Biochemist: The target is a bacterial cold-shock protein.

Target sequence: MAERETGTVKWFNAGKGYGFIERDNGEGDVFVHYSAINGAGFKTLDEGQRVEFDVVESDKGPQAQDVEALGESVTSFSTGPEDSEEIFSDDTDSVF

Starting binder sequence: SPKRRKNRKLILRTIAQISDLLERAAERHGIDFIELMIKLQRAINALEAGEEADESEFGELSEDDRRELRRLIRKLKRNIKKMMA

Folding the sequences together gives this model.
Amino acid sequence: MAERETGTVKWFNAGKGYGFIERDNGEGDVFVHYSAINGAGFKTLDEGQRVEFDVVESDKGPQAQDVEALGESVTSFSTGPEDSEEIFSDDTDSVF
Amino acid sequence: SPKRRKNRKLILRTIAQISDLLERAAERHGIDFIELMIKLQRAINALEAGEEADESEFGELSEDDRRELRRLIRKLKRNIKKMMA
Repeated sequence: MAERETGTVKWFNAGKGYGFIERDNGEGDVFVHYSAINGAGFKTLDEGQRVEFDVVESDKGPQAQDVEALGESVTSFSTGPEDSEEIFSDDTDSVF
Repeated sequence: SPKRRKNRKLILRTIAQISDLLERAAERHGIDFIELMIKLQRAINALEAGEEADESEFGELSEDDRRELRRLIRKLKRNIKKMMA
């Protein structure tokens, strides 16, 4: 029954791990902390990044939770052991 | 455009400066950081709409912090105005 919202990252300070998402529904901006970013993928967000998230109302104000990046071409690149990129080692000029 | 990207970069840098001020003030005075950031974002949105920032929401800050916040908000307002011009 919980409907996820979508929005666009307005700004995110990767060094500090927080920022704000502009909500598509026009309800204003919502705070996002890096710990609310879902999955093992990105723990940061880029300005203009499309995201999907839940909003939790609190006495401090609305906060985003369960934030997922919406990248149509992006799948689980390095989310788990199934995608082991590190064995791909550089074979272009692995000269002996 | 190069000018618009430069103005946006200045805005983001000023927001980071304000955020750092609020983070330190929250630590010093036991104020909720997230609450302060939400108030900051409301101020940013007001400035982007051509309105006044409501500085009364930052009454929990020390006088020194409020004075610095006011200075940074004026800088932010100027940079936003340049970007929208």

Structural biologist: All structures and changes in binding here are predictions, not measurements.

Biochemist: The first trial is Glu23Gly/Asp32Leu/Phe33Tyr/Met37Ala. Binder Glu23 and Asp32 form salt bridges with target Lys16 and Lys60, Phe33 touches target Tyr18, and Met37 lies against target Trp11, Tyr18, Phe20 and Phe31. Is binding up, down or flat?

Structural biologist: Predicted binding is far down. The binder shifts and both salt bridges go. Tyr33 adds target Phe31 and His33, while Ala37 loses target Trp11. Lost charge pairs and thinner packing may both contribute.

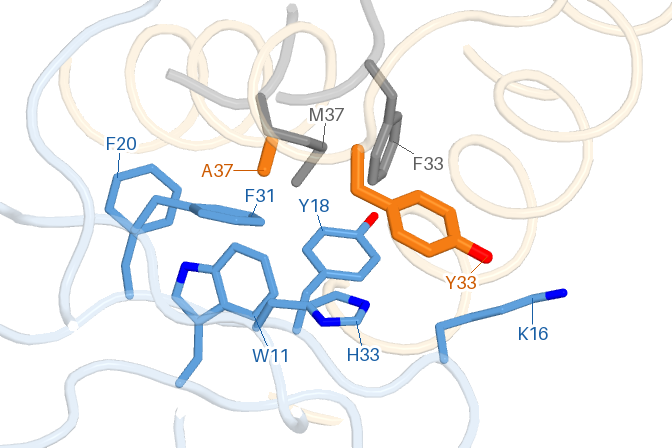
Met37Ala and Phe33Tyr, with old side chains gray, new ones orange, and target residues, including Trp11, Tyr18, Phe20 and Phe31, blue. The close-ups each come from a single predicted structure, whose polar contacts are dashed; a bond that most other predictions lack is treated as absent in the text.

Biochemist: Met37Trp alone changes that helix 2 methionine facing the target's aromatic rings. Should it be avoided?

Structural biologist: Yes, predicted binding drops sharply, and no reliable complex emerges. A flexible methionine can probably settle among those rings where a large, rigid indole cannot.

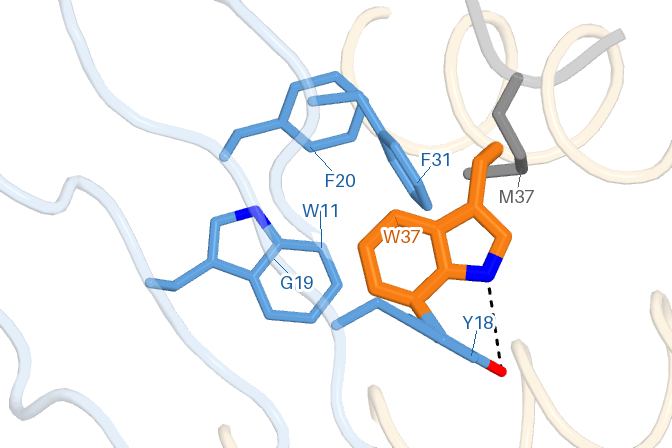
Met37Trp beside target Trp11, Tyr18, Phe20 and Phe31.

Biochemist: In Leu12His/Asp20Gln/Asp32Glu/Asn45Asp, binder Leu12 starts against target Trp11, the aspartates pair with target Lys16 and Lys60, and Asn45 hydrogen-bonds to target Lys10 and Asp29. Is this a better or a worse binder?

Structural biologist: A much worse one, by prediction, with no trustworthy placement to inspect. Asp45 might repel target Asp29, but the other substitutions could matter as much.

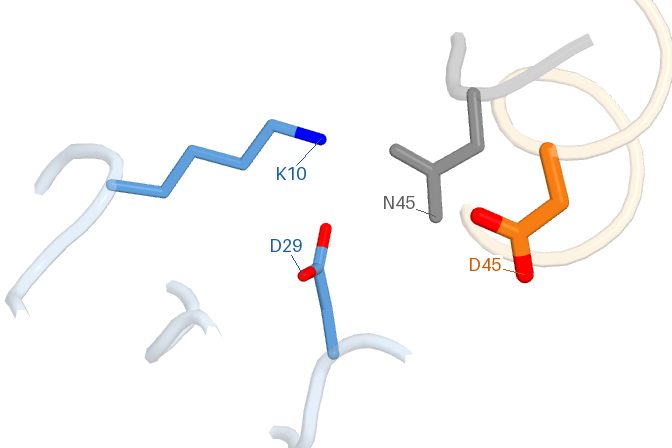
Asn45Asp beside target Lys10 and Asp29.

Biochemist: What consequence does Arg8Glu/Ser19Gly/Ile44Pro/Glu48Pro have? Binder Arg8 engages the target's Glu47 and Lys10 backbone, Ser19 touches target Tyr18, Ile44 grazes target Trp11, and Glu48 pairs with target Lys10.

Structural biologist: Modelled binding becomes far weaker, and the binder's position is uncertain. The prolines probably disrupt helix 2, and Glu8 would bring a like charge toward target Glu47.

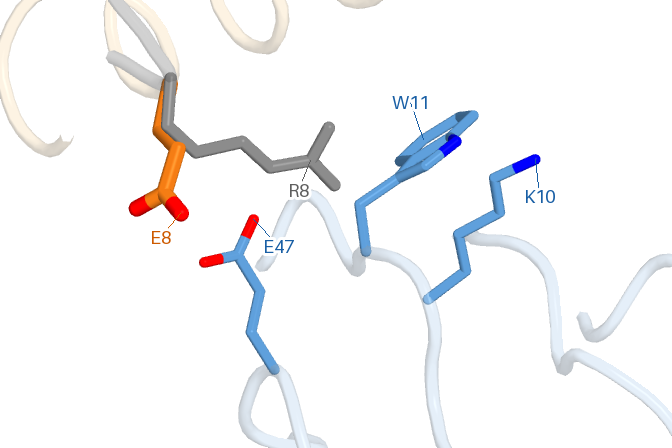
Arg8Glu beside target Lys10, Trp11 and Glu47.

Biochemist: Binder Ile15, in helix 1, rests on target Trp11. Does Ile15Trp leave binding unchanged?

Structural biologist: No, predicted binding falls steeply. Trp15 still meets target Trp11 and binder Ser19 gains a hydrogen bond to target Tyr18, but the binder moves, perhaps to accommodate the bulkier ring.

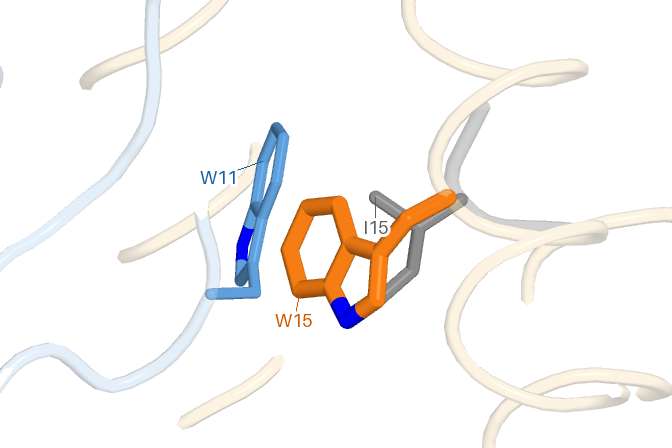
Ile15Trp beside target Trp11.

Biochemist: Asp32, in a binder loop, lies against target Lys60 and forms a salt bridge with it. Does Asp32Gln reduce binding?

Structural biologist: No, computed binding holds about level, and the starting design remains the running best. Gln32 touches the lysine without pairing charges, suggesting that this salt bridge adds little.

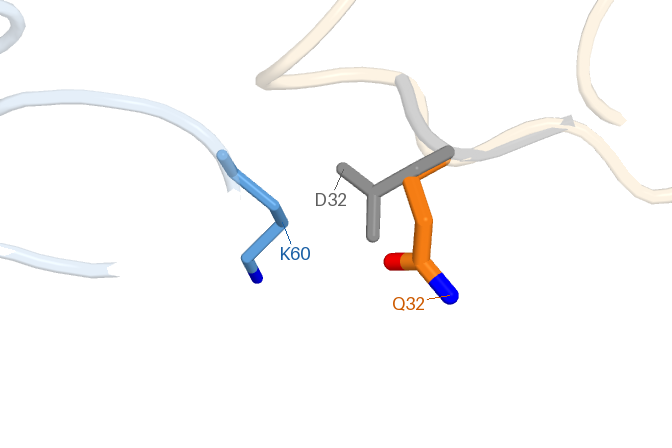
Asp32Gln beside target Lys60, with the old binder overlaid on the new pose.

Biochemist: Ser19Tyr/Phe33Val/Met37Trp/Gln41Leu replaces three neighbours of target Tyr18, plus binder Gln41, which hydrogen-bonds to target Trp11 and Asp29. Up, down or flat?

Structural biologist: Far down in the prediction, with no dependable bound arrangement. Met37Trp does this alone, so it may be enough to explain the loss.

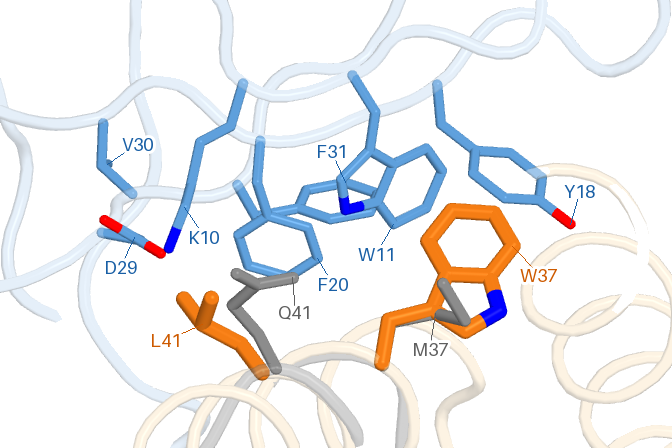
Gln41Leu and Met37Trp near target Trp11, Phe20, Asp29 and Phe31, with the variant overlaid on the earlier pose.

Biochemist: Binder Ile34, in helix 2, contacts target Phe31 and Gln63. Should Ile34Asn be avoided?

Structural biologist: Yes, binding is expected to drop greatly, and the binder finds no convincing position. Asparagine is similar in size but polar, so the target's Phe31 probably needs a nonpolar partner here.

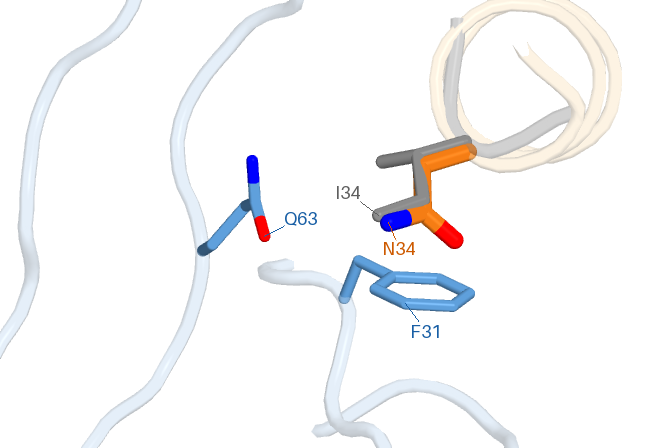
Ile34Asn near target Phe31 and Gln63, with the variant overlaid on the earlier pose.

Biochemist: Ile15Met returns to the binder isoleucine on target Trp11. Does it make a better or a worse binder?

Structural biologist: A worse one, as modelled. Met15 keeps that contact, but the binder shifts: its Ile38 gains target Phe31 and Lys60 while its Ile34 loses target Gln63. Together with Ile15Trp, this hints that longer side chains fit poorly here.

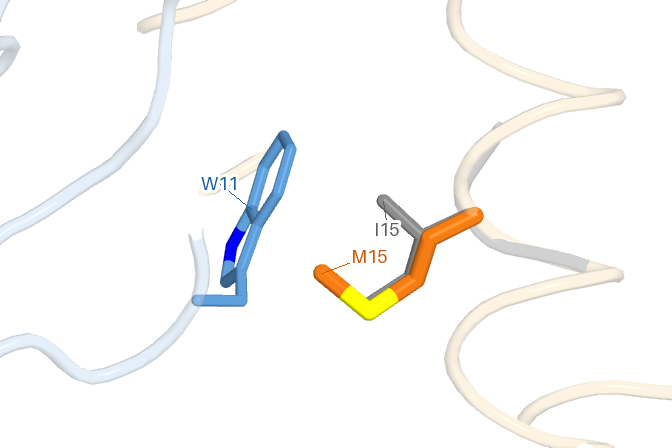
Ile15Met beside target Trp11, with the old binder overlaid on the new pose.

Biochemist: Binder Ile38, in helix 2, touches target Phe20 and Gly61. What does Ile38Phe do to binding?

Structural biologist: Predicted binding becomes stronger, and this is now the running best. Phe38 keeps both contacts and adds target Phe31, Lys60 and Pro62. Its ring plausibly fills the space between the target's phenylalanines and that neighbouring stretch. Elsewhere, binder Ser19 gains a hydrogen bond to target Asn13, while binder Asp20 loses its salt bridge and binder Met37 leaves target Trp11.

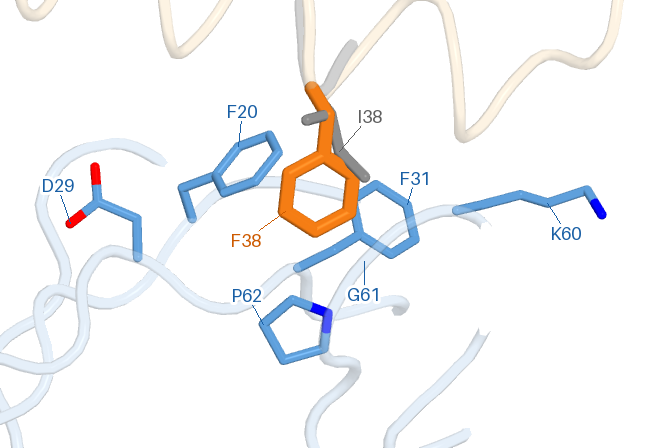
Ile38Phe among target Phe20, Phe31, Lys60, Gly61 and Pro62, with the old binder overlaid on the new pose.

Biochemist: On that design, does Arg4Gln/Asp32Glu/Phe38Leu/Gln41Leu leave binding unchanged? Binder Arg4 has no lasting target contact, Asp32 pairs with target Lys60, Phe38 sits as just described, and Gln41 bonds to target Trp11 and Asp29.

Structural biologist: No, computed binding goes far down. The binder shifts, Glu32 leaves the lysine, Leu38 loses target Phe20, Gly61 and Pro62, and Leu41 packs without hydrogen bonds. Losing the ring and the amide probably both hurt.

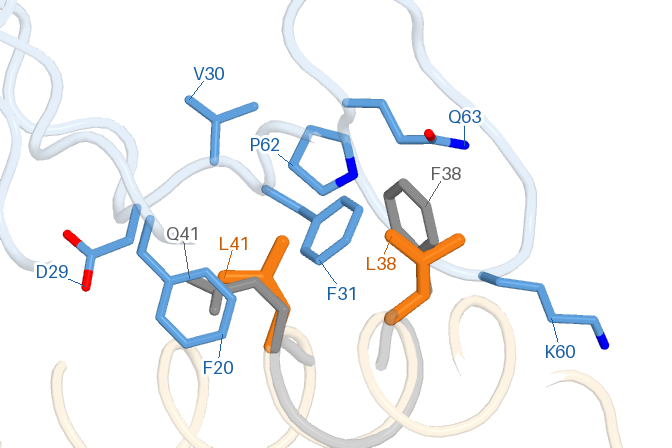
Phe38Leu and Gln41Leu near target Phe20, Asp29, Phe31 and Lys60, with the old binder overlaid on the new pose.

Biochemist: In Asn7Tyr/Ala16Asp/Ile31Leu/Lys75Arg, binder Ala16 in helix 1 only brushes target Asn13, and the others make no persistent target contact. Does this reduce binding?

Structural biologist: No, predicted binding increases, and all four substitutions join Phe38 in the running best. Asp16 now rests against target Asn13, while the other three stay off the target. A polar neighbour may suit that amide, but Asp16 is not tested alone and cannot take the credit.

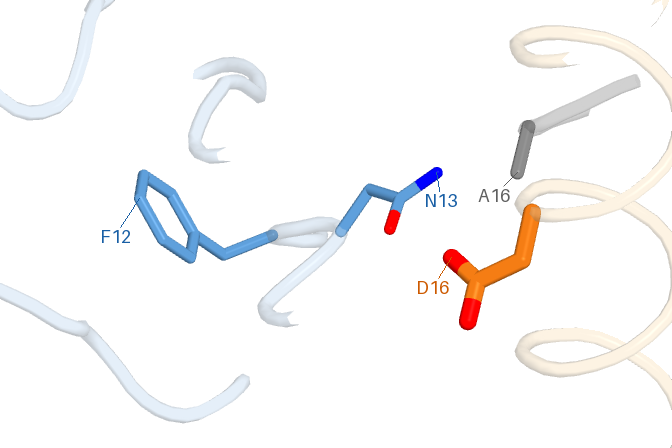
Ala16Asp beside target Phe12 and Asn13.

Biochemist: Next is Arg8Val/Lys9Ser/Glu23Asp/Gln41Met. Binder Arg8 holds target Lys10 and Glu47, Lys9 has no regular partner, Glu23 engages target Lys16 and Tyr18, and Gln41 bonds to target Trp11 and Asp29. Up, down or flat?

Structural biologist: Sharply down, by prediction, with the binder displaced. Asp23 keeps the salt bridge, but Val8 hardly reaches target Glu47 and Met41 makes no hydrogen bonds. Those lost polar anchors are the likely cause.

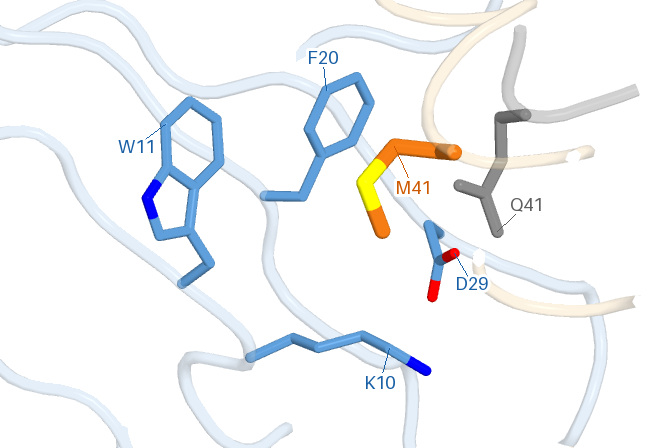
Gln41Met beside target Lys10, Trp11, Phe20 and Asp29.

Biochemist: Should Leu12Phe/Ile15Ala/Glu23Val/Gln41Ser be avoided? Binder Leu12, Ile15 and Gln41 all meet target Trp11, and Glu23 pairs with target Lys16.

Structural biologist: Yes, modelled binding drops heavily. The binder moves, with Phe12 and Ala15 still on target Trp11. Val23 loses the salt bridge, and Ser41 bonds only to target Asp29, perhaps being too short to reach the tryptophan as well.

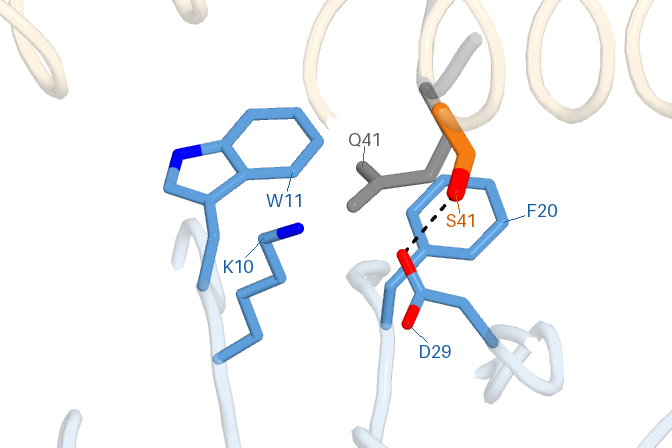
Gln41Ser beside target Lys10, Trp11, Phe20 and Asp29.

Biochemist: Asp16Ala/Ser19Thr/Asp20Ser/Leu31Ile undoes two retained substitutions. Binder Asp16 touches target Asn13, Ser19 and Asp20 hydrogen-bond to it, and Leu31 is off the interface. Better binder or worse?

Structural biologist: Worse, the prediction says. In a shifted complex, Ala16 only skims target Asn13, Thr19 keeps just target Tyr18, and Ser20 bonds to target Lys16. The polar network around target Asn13 seems to matter, though no single member is isolated.

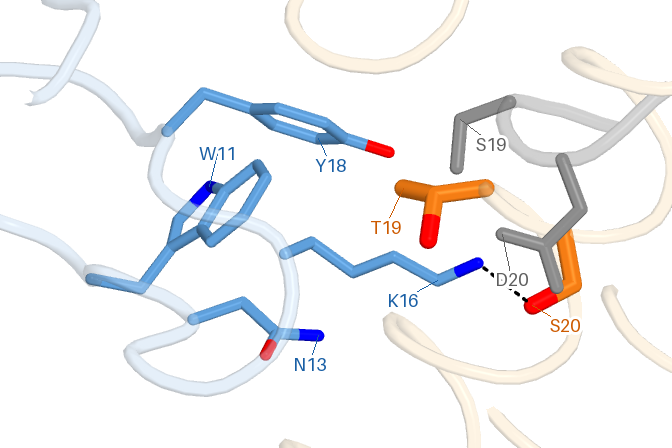
Ser19Thr and Asp20Ser near target Trp11, Asn13, Lys16 and Tyr18.

Biochemist: What follows from Leu12Phe/Arg13His/Asp32Trp/Leu40Ile? Binder Leu12 and Leu40 lie against target Trp11, Asp32 pairs with target Lys60, and Arg13 has no stable target contact.

Structural biologist: Predicted binding becomes much weaker. The binder repositions, Phe12 moves to target Asn13, Ile40 loses contact, and Trp32 touches the lysine without a salt bridge. Reduced packing around target Trp11 is a plausible reason.

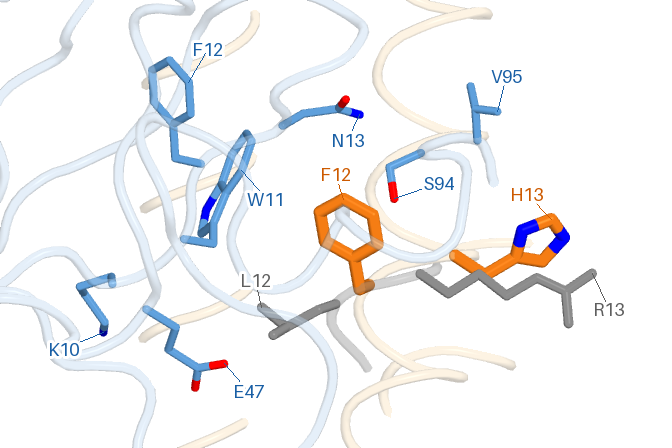
Leu12Phe and Arg13His near target Trp11, Asn13 and Glu47.

Biochemist: Binder Ile15 still rests on target Trp11. Does Ile15Thr leave binding unchanged?

Structural biologist: Yes, it is predicted to be about the same, so the running best keeps Ile15. Thr15 preserves the contact. Threonine is compact and beta-branched like isoleucine, unlike methionine or tryptophan, so shape may count for more than hydrophobicity here.

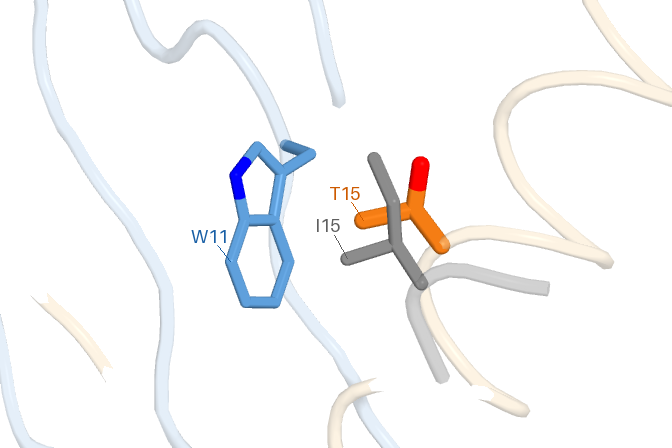
Ile15Thr beside target Trp11.

Biochemist: Binder Gln41, in helix 2, touches target Phe20 while hydrogen-bonding to target Trp11 and Asp29. Does Gln41Leu alone reduce binding?

Structural biologist: Yes, it greatly reduces computed binding. Leu41 fits against target Lys10, Phe20 and Asp29, but both hydrogen bonds vanish, and binder Leu40 loses target Trp11. Covering an aspartate without offering a polar partner is probably costly. A need for glutamine's amide and reach would also fit the trials containing Met41 and Ser41.

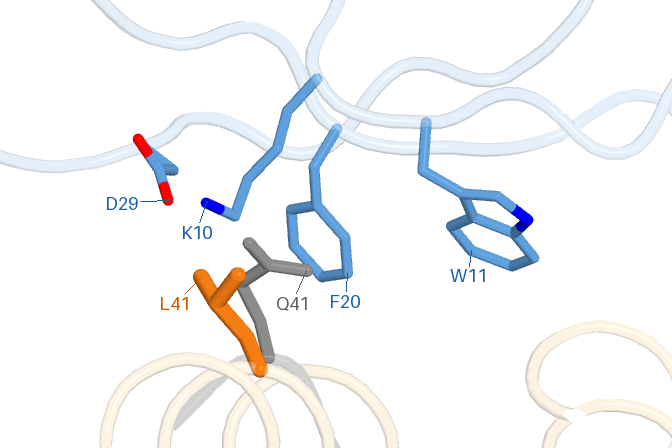
Gln41Leu beside target Lys10, Trp11, Phe20 and Asp29.

Biochemist: In Asp16Glu/Ser19Pro/Glu23Gln/Ile44Phe, binder Asp16 and Ser19 start against target Asn13, Glu23 pairs with target Lys16, and Ile44 touches target Trp11. Up, down or flat?

Structural biologist: Far down, as modelled. Glu16 and Phe44 keep their contacts, but Pro19 loses serine's hydrogen bonds and Gln23 loses the salt bridge. Proline may also strain helix 1.

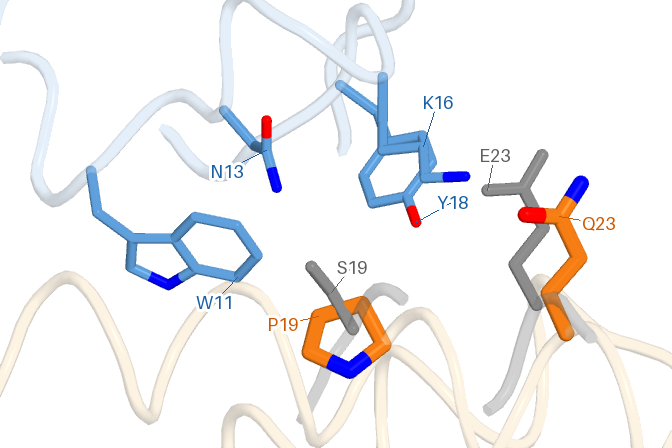
Ser19Pro and Glu23Gln near target Trp11, Asn13, Lys16 and Tyr18.

Biochemist: Which design is best overall?

Structural biologist: The one carrying Ile38Phe and Asn7Tyr/Ala16Asp/Ile31Leu/Lys75Arg. It is predicted to bind far better than the start, with a confidently modelled interface.

Final sequence: SPKRRKYRKLILRTIDQISDLLERAAERHGLDFIELMFKLQRAINALEAGEEADESEFGELSEDDRRELRRLIRRLKRNIKKMMA

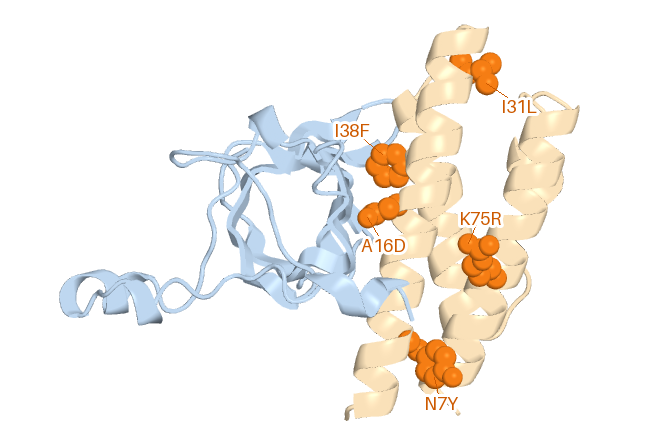
The whole final complex, with the target pale blue, the binder pale orange, and side chains that differ from the start as orange spheres.

Biochemist: What does this target want from a binder?

Structural biologist: The predictions favor nonpolar cover for the target's Tyr18, Phe20 and Phe31, supplied by binder helix 2. Single substitutions support a hydrophobic Ile34, a flexible Met37 and an aromatic Phe38, with Gln41 alongside to hydrogen-bond to target Trp11 and Asp29. Against that tryptophan they favor a compact, branched residue at binder position 15, accompanied by binder Leu12, Leu40 and Ile44.

Around this core they favor polar partners, though that evidence comes from combined substitutions: binder Asp16, Ser19 and Asp20 for target Asn13, binder Glu23 for target Lys16, binder Arg8 for target Glu47, and binder Asn45 and Glu48 for target Lys10. The charge at binder position 32 appears dispensable. In the binder, the predictions disfavor tryptophan at 15 or 37, methionine at 15, asparagine at 34, replacing Gln41, and probably proline within either contacting helix.